# Side-chain swaps in a minibinder against a DUF6152 family protein

The target was a DUF6152 family protein.

Target sequence: MLRKFLIGSALVAGAIVSLAQPALAHHSFAMFDMKKNIKLKGTVRQFQWTNPHVFIELLVRDPSGKMVNWSIEAGAPNILTRQGWKRSIFTPGEQLEIELHPLRSGAPGGAIVSVRKADGTLING

Starting binder: LKKVIMLIDAIILLPIKLTQYAIAKRKKAANPGPNEPLDREIRVLYAEIAFLKTAVKEDIPSIIKDIKEAQ

Computed backbone of the complex, before any changes:
Amino acid sequence: MLRKFLIGSALVAGAIVSLAQPALAHHSFAMFDMKKNIKLKGTVRQFQWTNPHVFIELLVRDPSGKMVNWSIEAGAPNILTRQGWKRSIFTPGEQLEIELHPLRSGAPGGAIVSVRKADGTLING
Amino acid sequence: LKKVIMLIDAIILLPIKLTQYAIAKRKKAANPGPNEPLDREIRVLYAEIAFLKTAVKEDIPSIIKDIKEAQ
Repeated sequence: MLRKFLIGSALVAGAIVSLAQPALAHHSFAMFDMKKNIKLKGTVRQFQWTNPHVFIELLVRDPSGKMVNWSIEAGAPNILTRQGWKRSIFTPGEQLEIELHPLRSGAPGGAIVSVRKADGTLING
Repeated sequence: LKKVIMLIDAIILLPIKLTQYAIAKRKKAANPGPNEPLDREIRVLYAEIAFLKTAVKEDIPSIIKDIKEAQ
């Protein structure tokens, strides 16, 4: 019993370390299901303008009506700046519709495709 | 039925979040100056309140429409 528990703990820890390594550029796309596109409506919780990737933390209602945080990855700041993004482009409390490629795991998150602001403005990721 | 449950949840949570927001704002006013944990709490609460307000605003007309279509 104790050996099975220790083995299970090592596998979980190893999986966590492996998932943490997707910070390497080639591994980030393996996490996302690039064949699926979904659209989410939600409220900006936080906009993280960081390297190597920018993140939109979006509050979304799940099918049961509960508030769920989605972590949506975008490109690097220098790339996004050339596309017209800036640190102030999204603010907490703002309503957005985001198209994204979801995580393969089913966890709440994905890779950005586009953002539509409440005024109808479309922003490509 | 899901929409009504979702609306009730938002109605219950909204006063709770508003109270928490008011408390956090009073704490900040009493001790202004850098306090990133408190400032983050205020920003998160503001966003959660905005989320819940939007959910209520959208759920009520949607429920009325469903009732009318069921008649």

All structures and outcomes here are computed predictions, and none has been confirmed by experiment.

## Candidate 1: alanine 10 to leucine

Per the model, swapping the binder's alanine 10 to leucine probably left recognition of the target intact. Neither side chain, in helix 1, kept a steady hold on the target. Contacts shifted elsewhere, with binder Asp9 replacing Asp59 as the salt-bridge partner of target Arg61, but the starting design remained the running best.

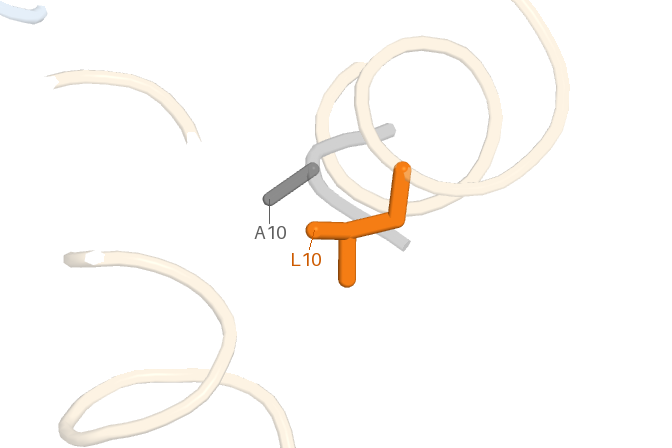
Alanine 10 to leucine, with the old side chain gray and the new one orange; target residues, blue in close-ups, are too distant to appear here. Here and below, any dashes link polar atoms that lie close in one sampled model; the text counts only contacts that most of the models share.

## Candidate 2: alanine 50 to valine, threonine 54 to isoleucine

Basically, alanine 50 to valine with threonine 54 to isoleucine pushed predicted binding sharply upward. In helix 2, Val50 kept alanine's contact with target Gly93 and also reached Thr43. Ile54 lay against target Gln95, giving up threonine's hydrogen bond, and binder Arg40 came to rest on target Gln46. Larger nonpolar side chains plausibly covered these strands better, though neither swap could be credited alone. Both entered the running best.

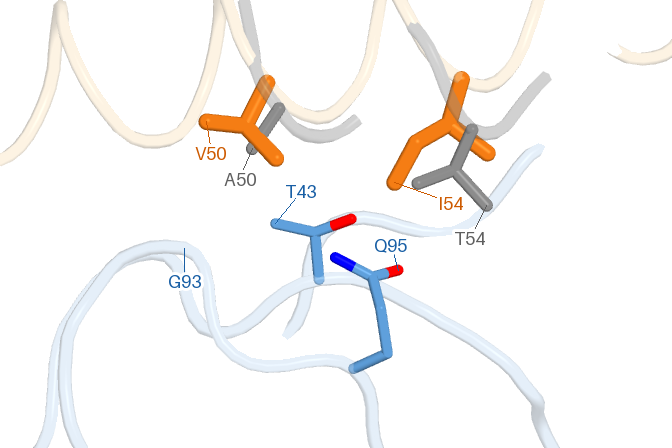
Alanine 50 to valine and threonine 54 to isoleucine, with target Thr43, Gly93 and Gln95.

## Candidate 3: methionine 6 to alanine, alanine 10 to leucine

For the binder carrying methionine 6 to alanine and alanine 10 to leucine, predicted association was favored over the running best. Met6 had leaned on target Arg61, Ser64 and Gly65. Ala6 only grazed the last two, while Leu10 brushed Arg61 and Gly65. Leu10 alone had been neutral on an earlier background, so the gain may have required Ala6, although these light contacts did not explain it. Both were carried forward.

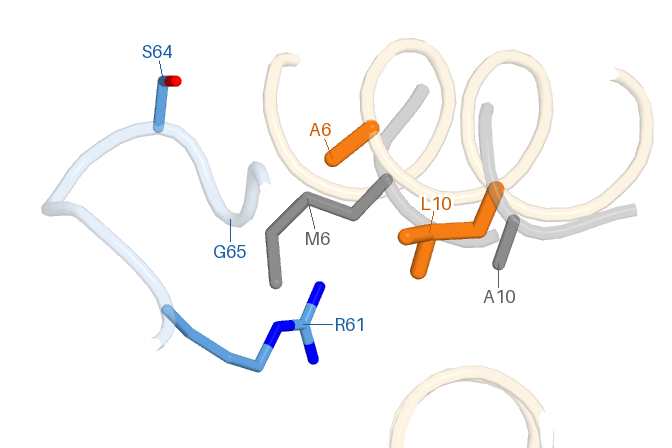
Methionine 6 to alanine and alanine 10 to leucine, with target Arg61, Ser64 and Gly65.

## Candidate 4: alanine 6 to glutamine, alanine 47 to glycine

Per the model, alanine 6 to glutamine with alanine 47 to glycine probably impaired recognition severely. The binder could no longer be placed reliably. Ala6 had been peripheral, whereas Ala47 had sat against target Arg45 and Pro92. Glycine removes that methyl group and tends to loosen helices, making it the likelier cause. The pair was dropped.

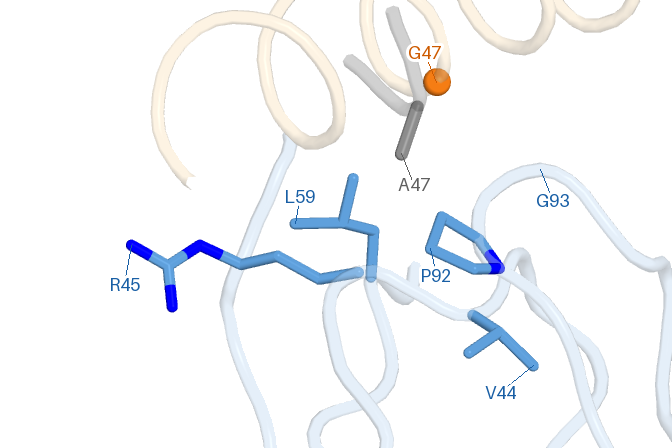
Alanine 47 to glycine, laid onto the earlier design's pose, with target Val44, Arg45, Leu59, Pro92 and Gly93.

## Candidate 5: arginine 40 to serine, glutamate 48 to tryptophan

Basically, arginine 40 to serine with glutamate 48 to tryptophan drove predicted binding steeply downward. Short Ser40 hardly reached target Gln46. Glu48 had lain along target Leu59 and Met67; Trp48 kept Leu59 but traded Met67 for Arg45, which binder Val44 stopped touching. The bulky ring may have disrupted the fit, or serine may have offered too little. Neither was kept.

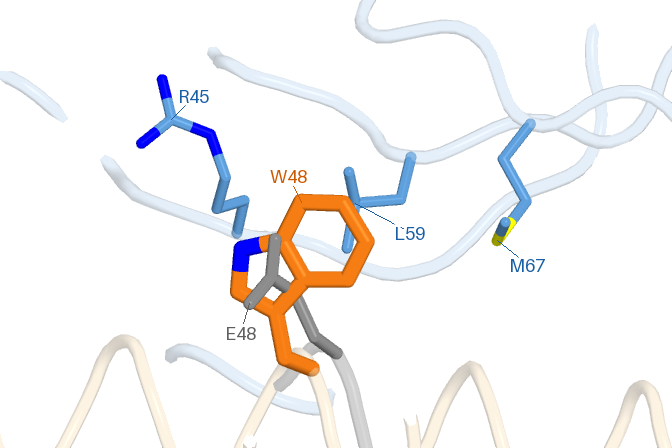
Glutamate 48 to tryptophan, with target Arg45, Leu59 and Met67.

## Candidate 6: alanine 6 to histidine, arginine 40 to tryptophan

For the binder carrying alanine 6 to histidine and arginine 40 to tryptophan, predicted association was strongly disfavored. No dependable arrangement emerged to replace Ala6's light touch on target Ser64 and Gly65 or Arg40's contact with Gln46. Rigid rings may have suited these polar edges poorly, but either swap could have been responsible. Both were discarded.

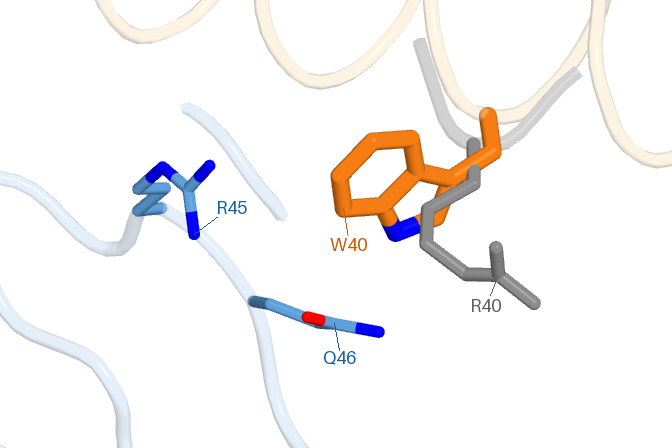
Arginine 40 to tryptophan, with target Arg45 and Gln46.

## Candidate 7: valine 44 to tyrosine, tyrosine 46 to leucine

Per the model, valine 44 to tyrosine with tyrosine 46 to leucine probably weakened recognition greatly. Tyr44 retained valine's contact with target Arg45 and added a hydrogen bond to Gln46. However, Leu46 lost the old ring's contact with target Gly93, binder Arg43 and Ala47 left target Pro92, and binder Arg40 left Gln46. The new bond apparently could not offset those losses, and the running best stood.

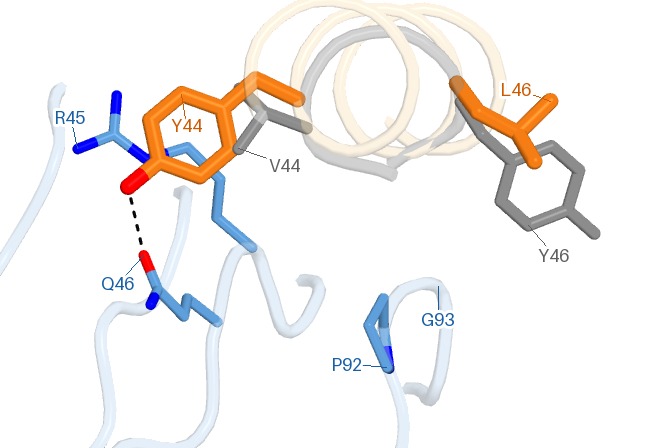
Valine 44 to tyrosine and tyrosine 46 to leucine, with target Arg45, Gln46, Pro92 and Gly93.

## Candidate 8: aspartate 9 to isoleucine, arginine 43 to tyrosine

Basically, aspartate 9 to isoleucine with arginine 43 to tyrosine sent predicted binding far downward. Asp9 had skimmed target Lys66, and Arg43 had rested on target Pro92. The variant's position was too uncertain to read new contacts. Losing an acid near lysine or stiffening the side chain beside proline might each have hurt. Neither swap was retained.

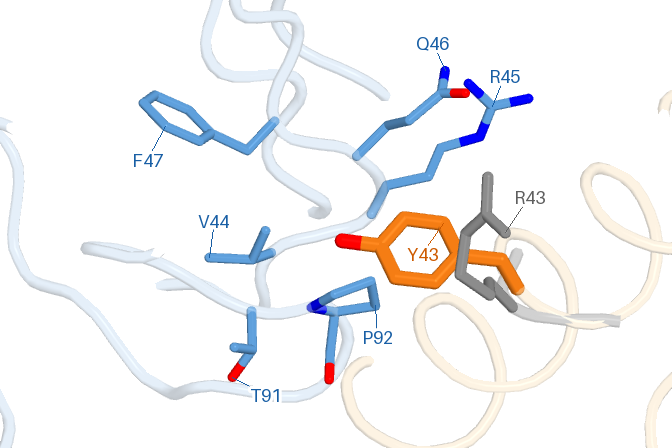
Arginine 43 to tyrosine, laid onto the earlier design's pose, with target Arg45, Gln46, Phe47, Thr91 and Pro92.

## Candidate 9: proline 15 to isoleucine

For the binder carrying proline 15 to isoleucine, predicted association was favored over the running best. Neither residue made lasting contact with the target, yet binder Glu58 gained a salt bridge to target Arg61. Proline lacks the backbone hydrogen that a helix uses for bonding, so replacing it may have steadied helix 1 and indirectly helped position helix 2. Ile15 joined the running best.

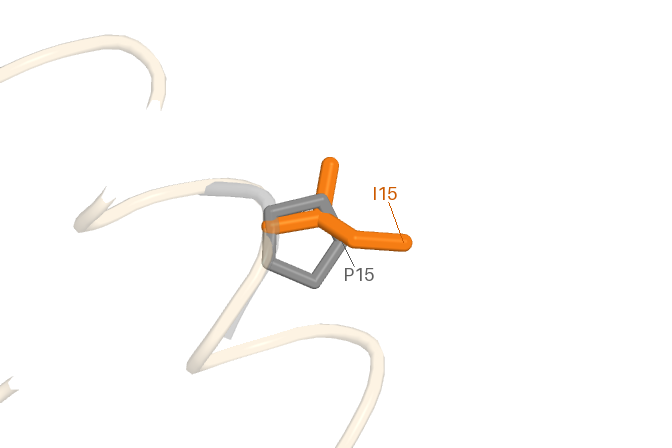
Proline 15 to isoleucine, with no target residue near enough to draw.

## Candidate 10: alanine 6 to leucine

Per the model, alanine 6 to leucine probably preserved recognition. Alanine had just brushed target Ser64, while leucine settled against Gly65. This edge evidently had room for a larger side chain without rewarding it, so size alone was unlikely to explain the earlier gain on replacing Met6. Ala6 stayed.

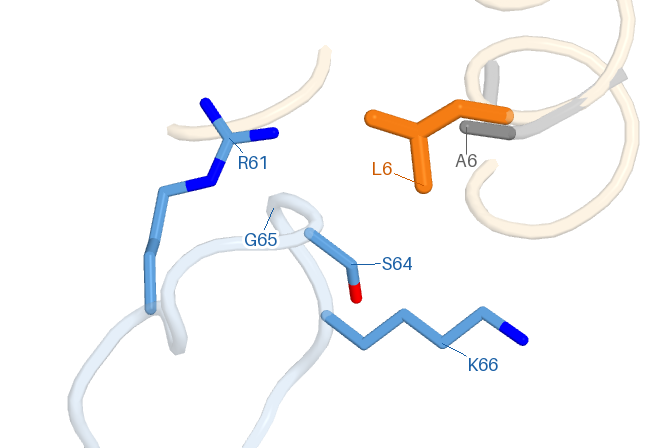
Alanine 6 to leucine, with target Arg61, Ser64, Gly65 and Lys66.

## Candidate 11: tyrosine 46 to leucine, aspartate 59 to asparagine

Basically, tyrosine 46 to leucine with aspartate 59 to asparagine pushed predicted binding a long way down. Leu46 lost tyrosine's contacts with target Pro92 and Gly93, and neutral Asn59 reduced the salt bridge with target Arg61 to a hydrogen bond. Binder Glu48 left target Met67 and paired with Arg45, while binder Arg40 and Arg43 lost their contacts. Both ends of the interface seemed to suffer, and the pair was rejected.

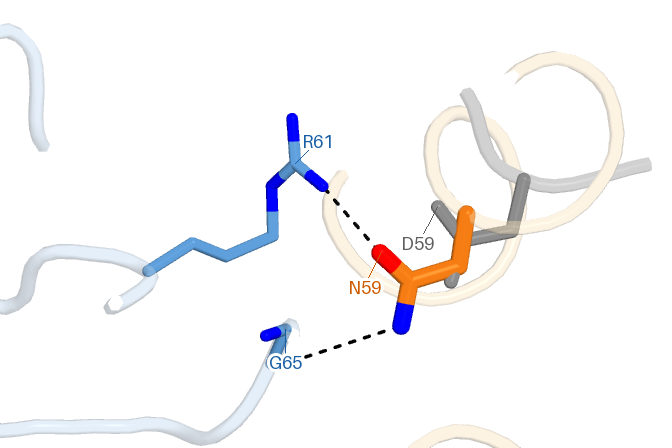
Aspartate 59 to asparagine, with target Arg61 and Gly65.

## Candidate 12: arginine 40 to asparagine

For the binder carrying arginine 40 to asparagine, predicted association was on par with the running best. Arginine had lain against target Gln46, and asparagine hydrogen-bonded to it instead. A positive charge therefore seemed unnecessary here, at least when another contact replaced it. Arg40 remained.

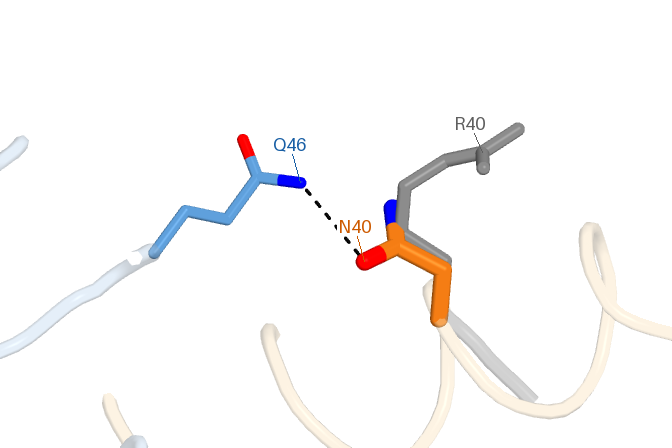
Arginine 40 to asparagine, with target Gln46.

## Candidate 13: aspartate 9 to glutamine, alanine 55 to phenylalanine

Per the model, aspartate 9 to glutamine with alanine 55 to phenylalanine probably damaged recognition badly. Position 9 had no steady target contact before or after. Phe55 touched target Arg61 as alanine had, but the salt bridge from binder Glu58 disappeared. The ring may have crowded the arginine away from that partner, although it was not tested alone. Both swaps were set aside.

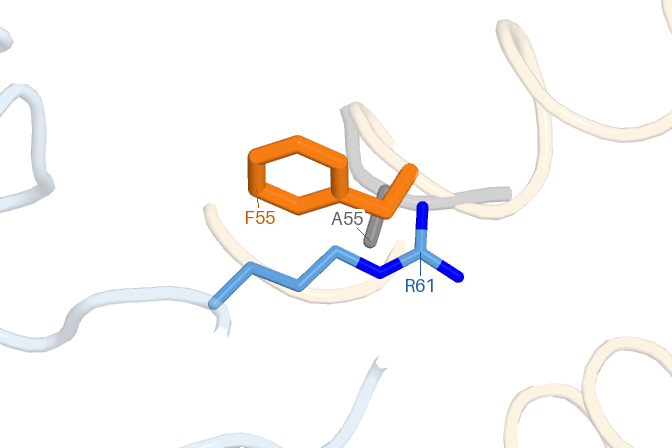
Alanine 55 to phenylalanine, with target Arg61.

## Candidate 14: arginine 26 to glutamine, valine 50 to threonine

Basically, arginine 26 to glutamine with valine 50 to threonine moved predicted binding nowhere. Position 26, in helix 1, stayed off the interface. Thr50 met target Thr43 just as valine had. The two share a branched shape, suggesting that shape mattered more here than a purely nonpolar surface. The running best was unchanged.

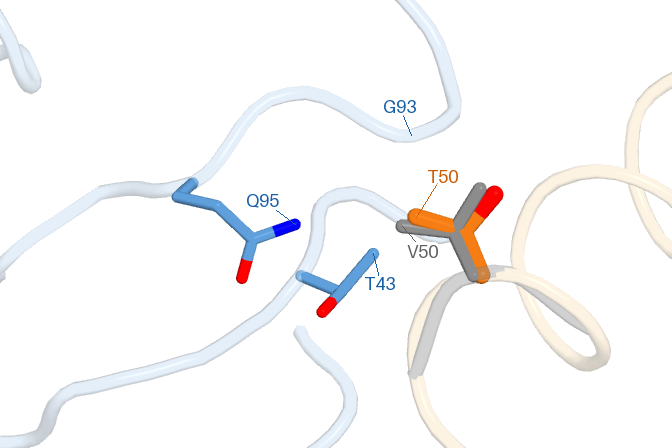
Valine 50 to threonine, with target Thr43, Gly93 and Gln95.

## Candidate 15: leucine 52 to asparagine, glutamate 58 to alanine

For the binder carrying leucine 52 to asparagine and glutamate 58 to alanine, predicted association fell far below the running best. Asn52 lost leucine's nonpolar contact with target Met67, and Ala58 could not form glutamate's salt bridge to target Arg61. Binder Glu48 also slipped off target Leu59. Each swap removed a well-matched partner, so either could have contributed. Neither went forward.

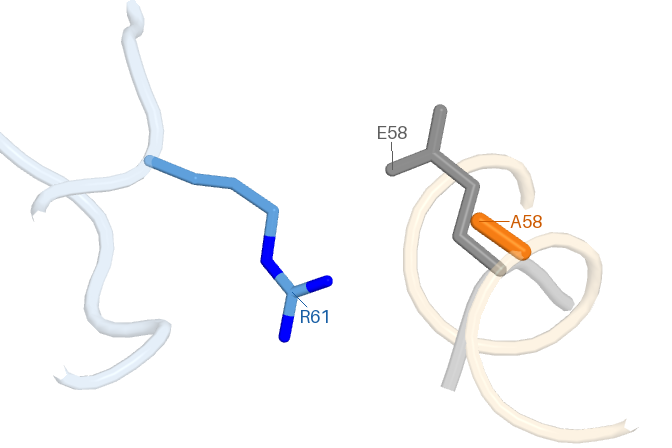
Glutamate 58 to alanine, with target Arg61.

## Candidate 16: alanine 47 to aspartate, isoleucine 54 to threonine

Per the model, alanine 47 to aspartate with isoleucine 54 to threonine probably eroded recognition heavily. Ala47 had fitted against target Pro92 and Ile54 against Gln95, but the variant found no trustworthy placement. Burying a charge beside proline was plausibly costly, and restoring threonine may have undone part of an earlier gain. The pair was dropped.

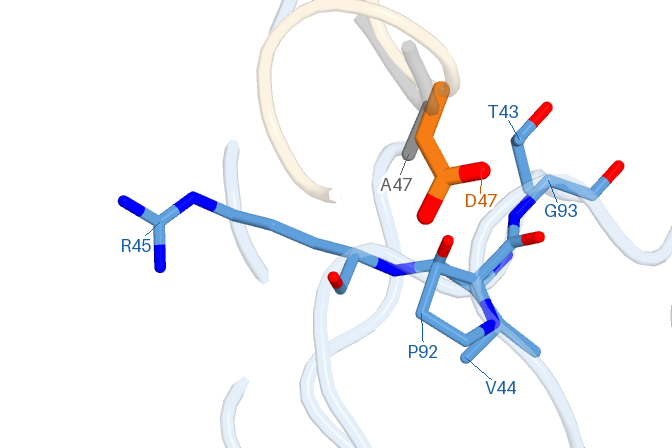
Alanine 47 to aspartate, laid onto the earlier design's pose, with target Thr43, Val44, Arg45, Pro92 and Gly93.

## Candidate 17: tyrosine 46 to leucine, aspartate 59 to glutamate

Basically, tyrosine 46 to leucine with aspartate 59 to glutamate pushed predicted binding downward. Glu59 preserved the salt bridge to target Arg61, but Leu46 again lost target Pro92 and Gly93. Binder Arg43 and Val50 also lost contacts, while Glu48 paired with target Arg45. The decline was milder than when Leu46 accompanied Asn59, suggesting that the negative charge helped and that losing the ring was the remaining problem. Neither swap was kept.

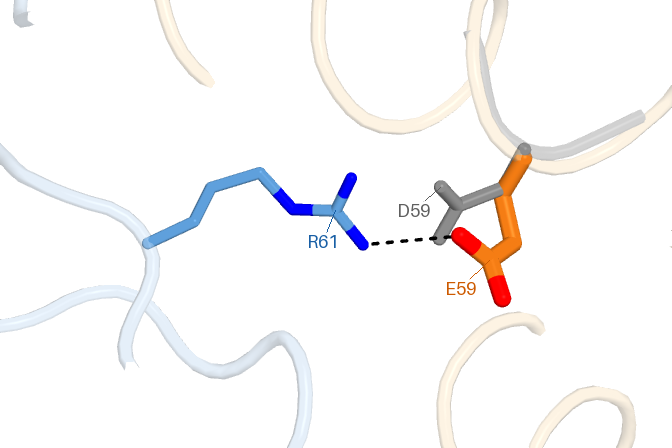
Aspartate 59 to glutamate, with the old binder laid onto the new pose, beside target Arg61.

## Candidate 18: valine 50 to methionine, aspartate 59 to asparagine

For the binder carrying valine 50 to methionine and aspartate 59 to asparagine, predicted association was heavily disfavored. Its docking was too uncertain to assign contacts. Long methionine may have fitted poorly where valine met target Thr43, and asparagine again removed a charge facing target Arg61. The running best held.

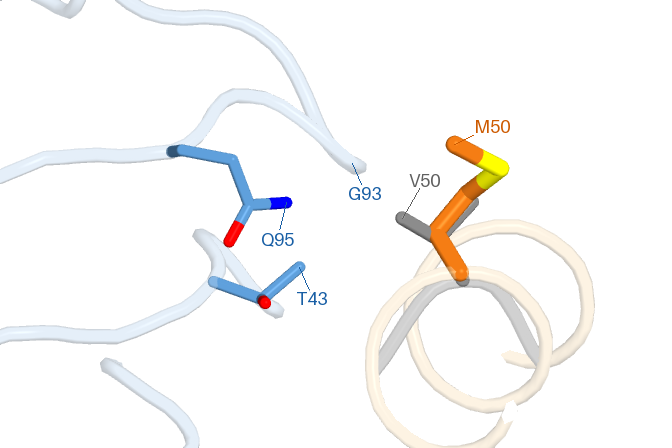
Valine 50 to methionine, with target Thr43, Gly93 and Gln95.

## Candidate 19: alanine 6 to glutamine, valine 50 to threonine

Per the model, alanine 6 to glutamine with valine 50 to threonine probably left recognition intact. Gln6 turned alanine's faint touch into a hydrogen bond with the backbone of target Ser64. Thr50 kept valine's contact with target Thr43 and added Gly93. Neither was adopted, but this tolerance of Gln6 pointed further toward Gly47 as the trouble in their earlier pairing.

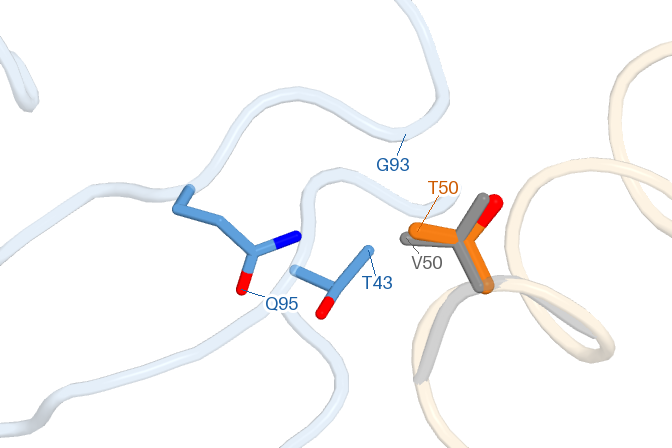
Valine 50 to threonine, with target Thr43, Gly93 and Gln95.

## The resulting design

The overall best was candidate 9, which combined Ala6, Leu10, Ile15, Val50 and Ile54. It was predicted to bind far better than the starting design, through a confidently modelled interface.

Final binder: LKKVIALIDLIILLIIKLTQYAIAKRKKAANPGPNEPLDREIRVLYAEIVFLKIAVKEDIPSIIKDIKEAQ

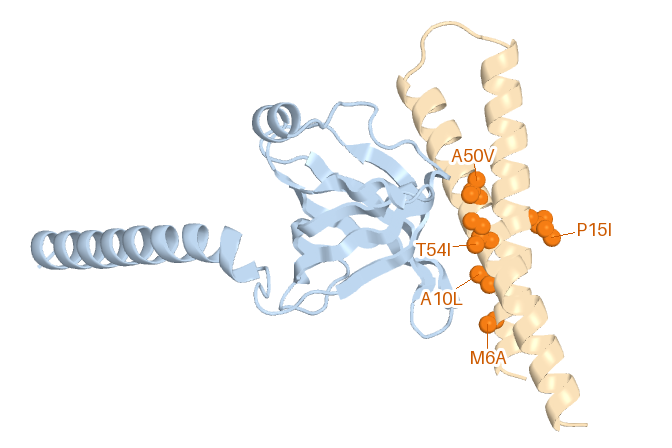
The whole final complex, with the target pale blue, the binder pale orange and the side chains that differ from the start as orange spheres.

## What this target wants from a binder

The predictions favored an interface carried by helix 2, lying across the target's strands. At its center, binder Phe51 touched target Thr43, Leu59, Val60, Arg61 and Met67, though it was never swapped. Around it, they favored compact, branched valine or threonine at position 50 against target Thr43, isoleucine at 54 against Gln95, and Glu48 and nonpolar Leu52 beside Met67.

Toward one end, the favored arrangement set the binder's aromatic Tyr46 over target Pro92 and Gly93, with Arg43 and small Ala47 also against Pro92, and Val44 against target Arg45 and Gln46. Binder position 40 accepted arginine or asparagine. Toward the other end, target Arg61 was best served by acids at binder positions 58 and 59, with small Ala55 leaving it room. In helix 1, position 6 tolerated alanine, leucine or glutamine, and isoleucine was preferred to proline at 15.

The predictions argued against neutralizing those acids, replacing Tyr46 with leucine, putting glycine or aspartate at 47 or methionine at 50, and adding bulky rings at 40, 43, 44, 48 or 55. These warnings all came from paired swaps, so the blame on any single position remains an inference.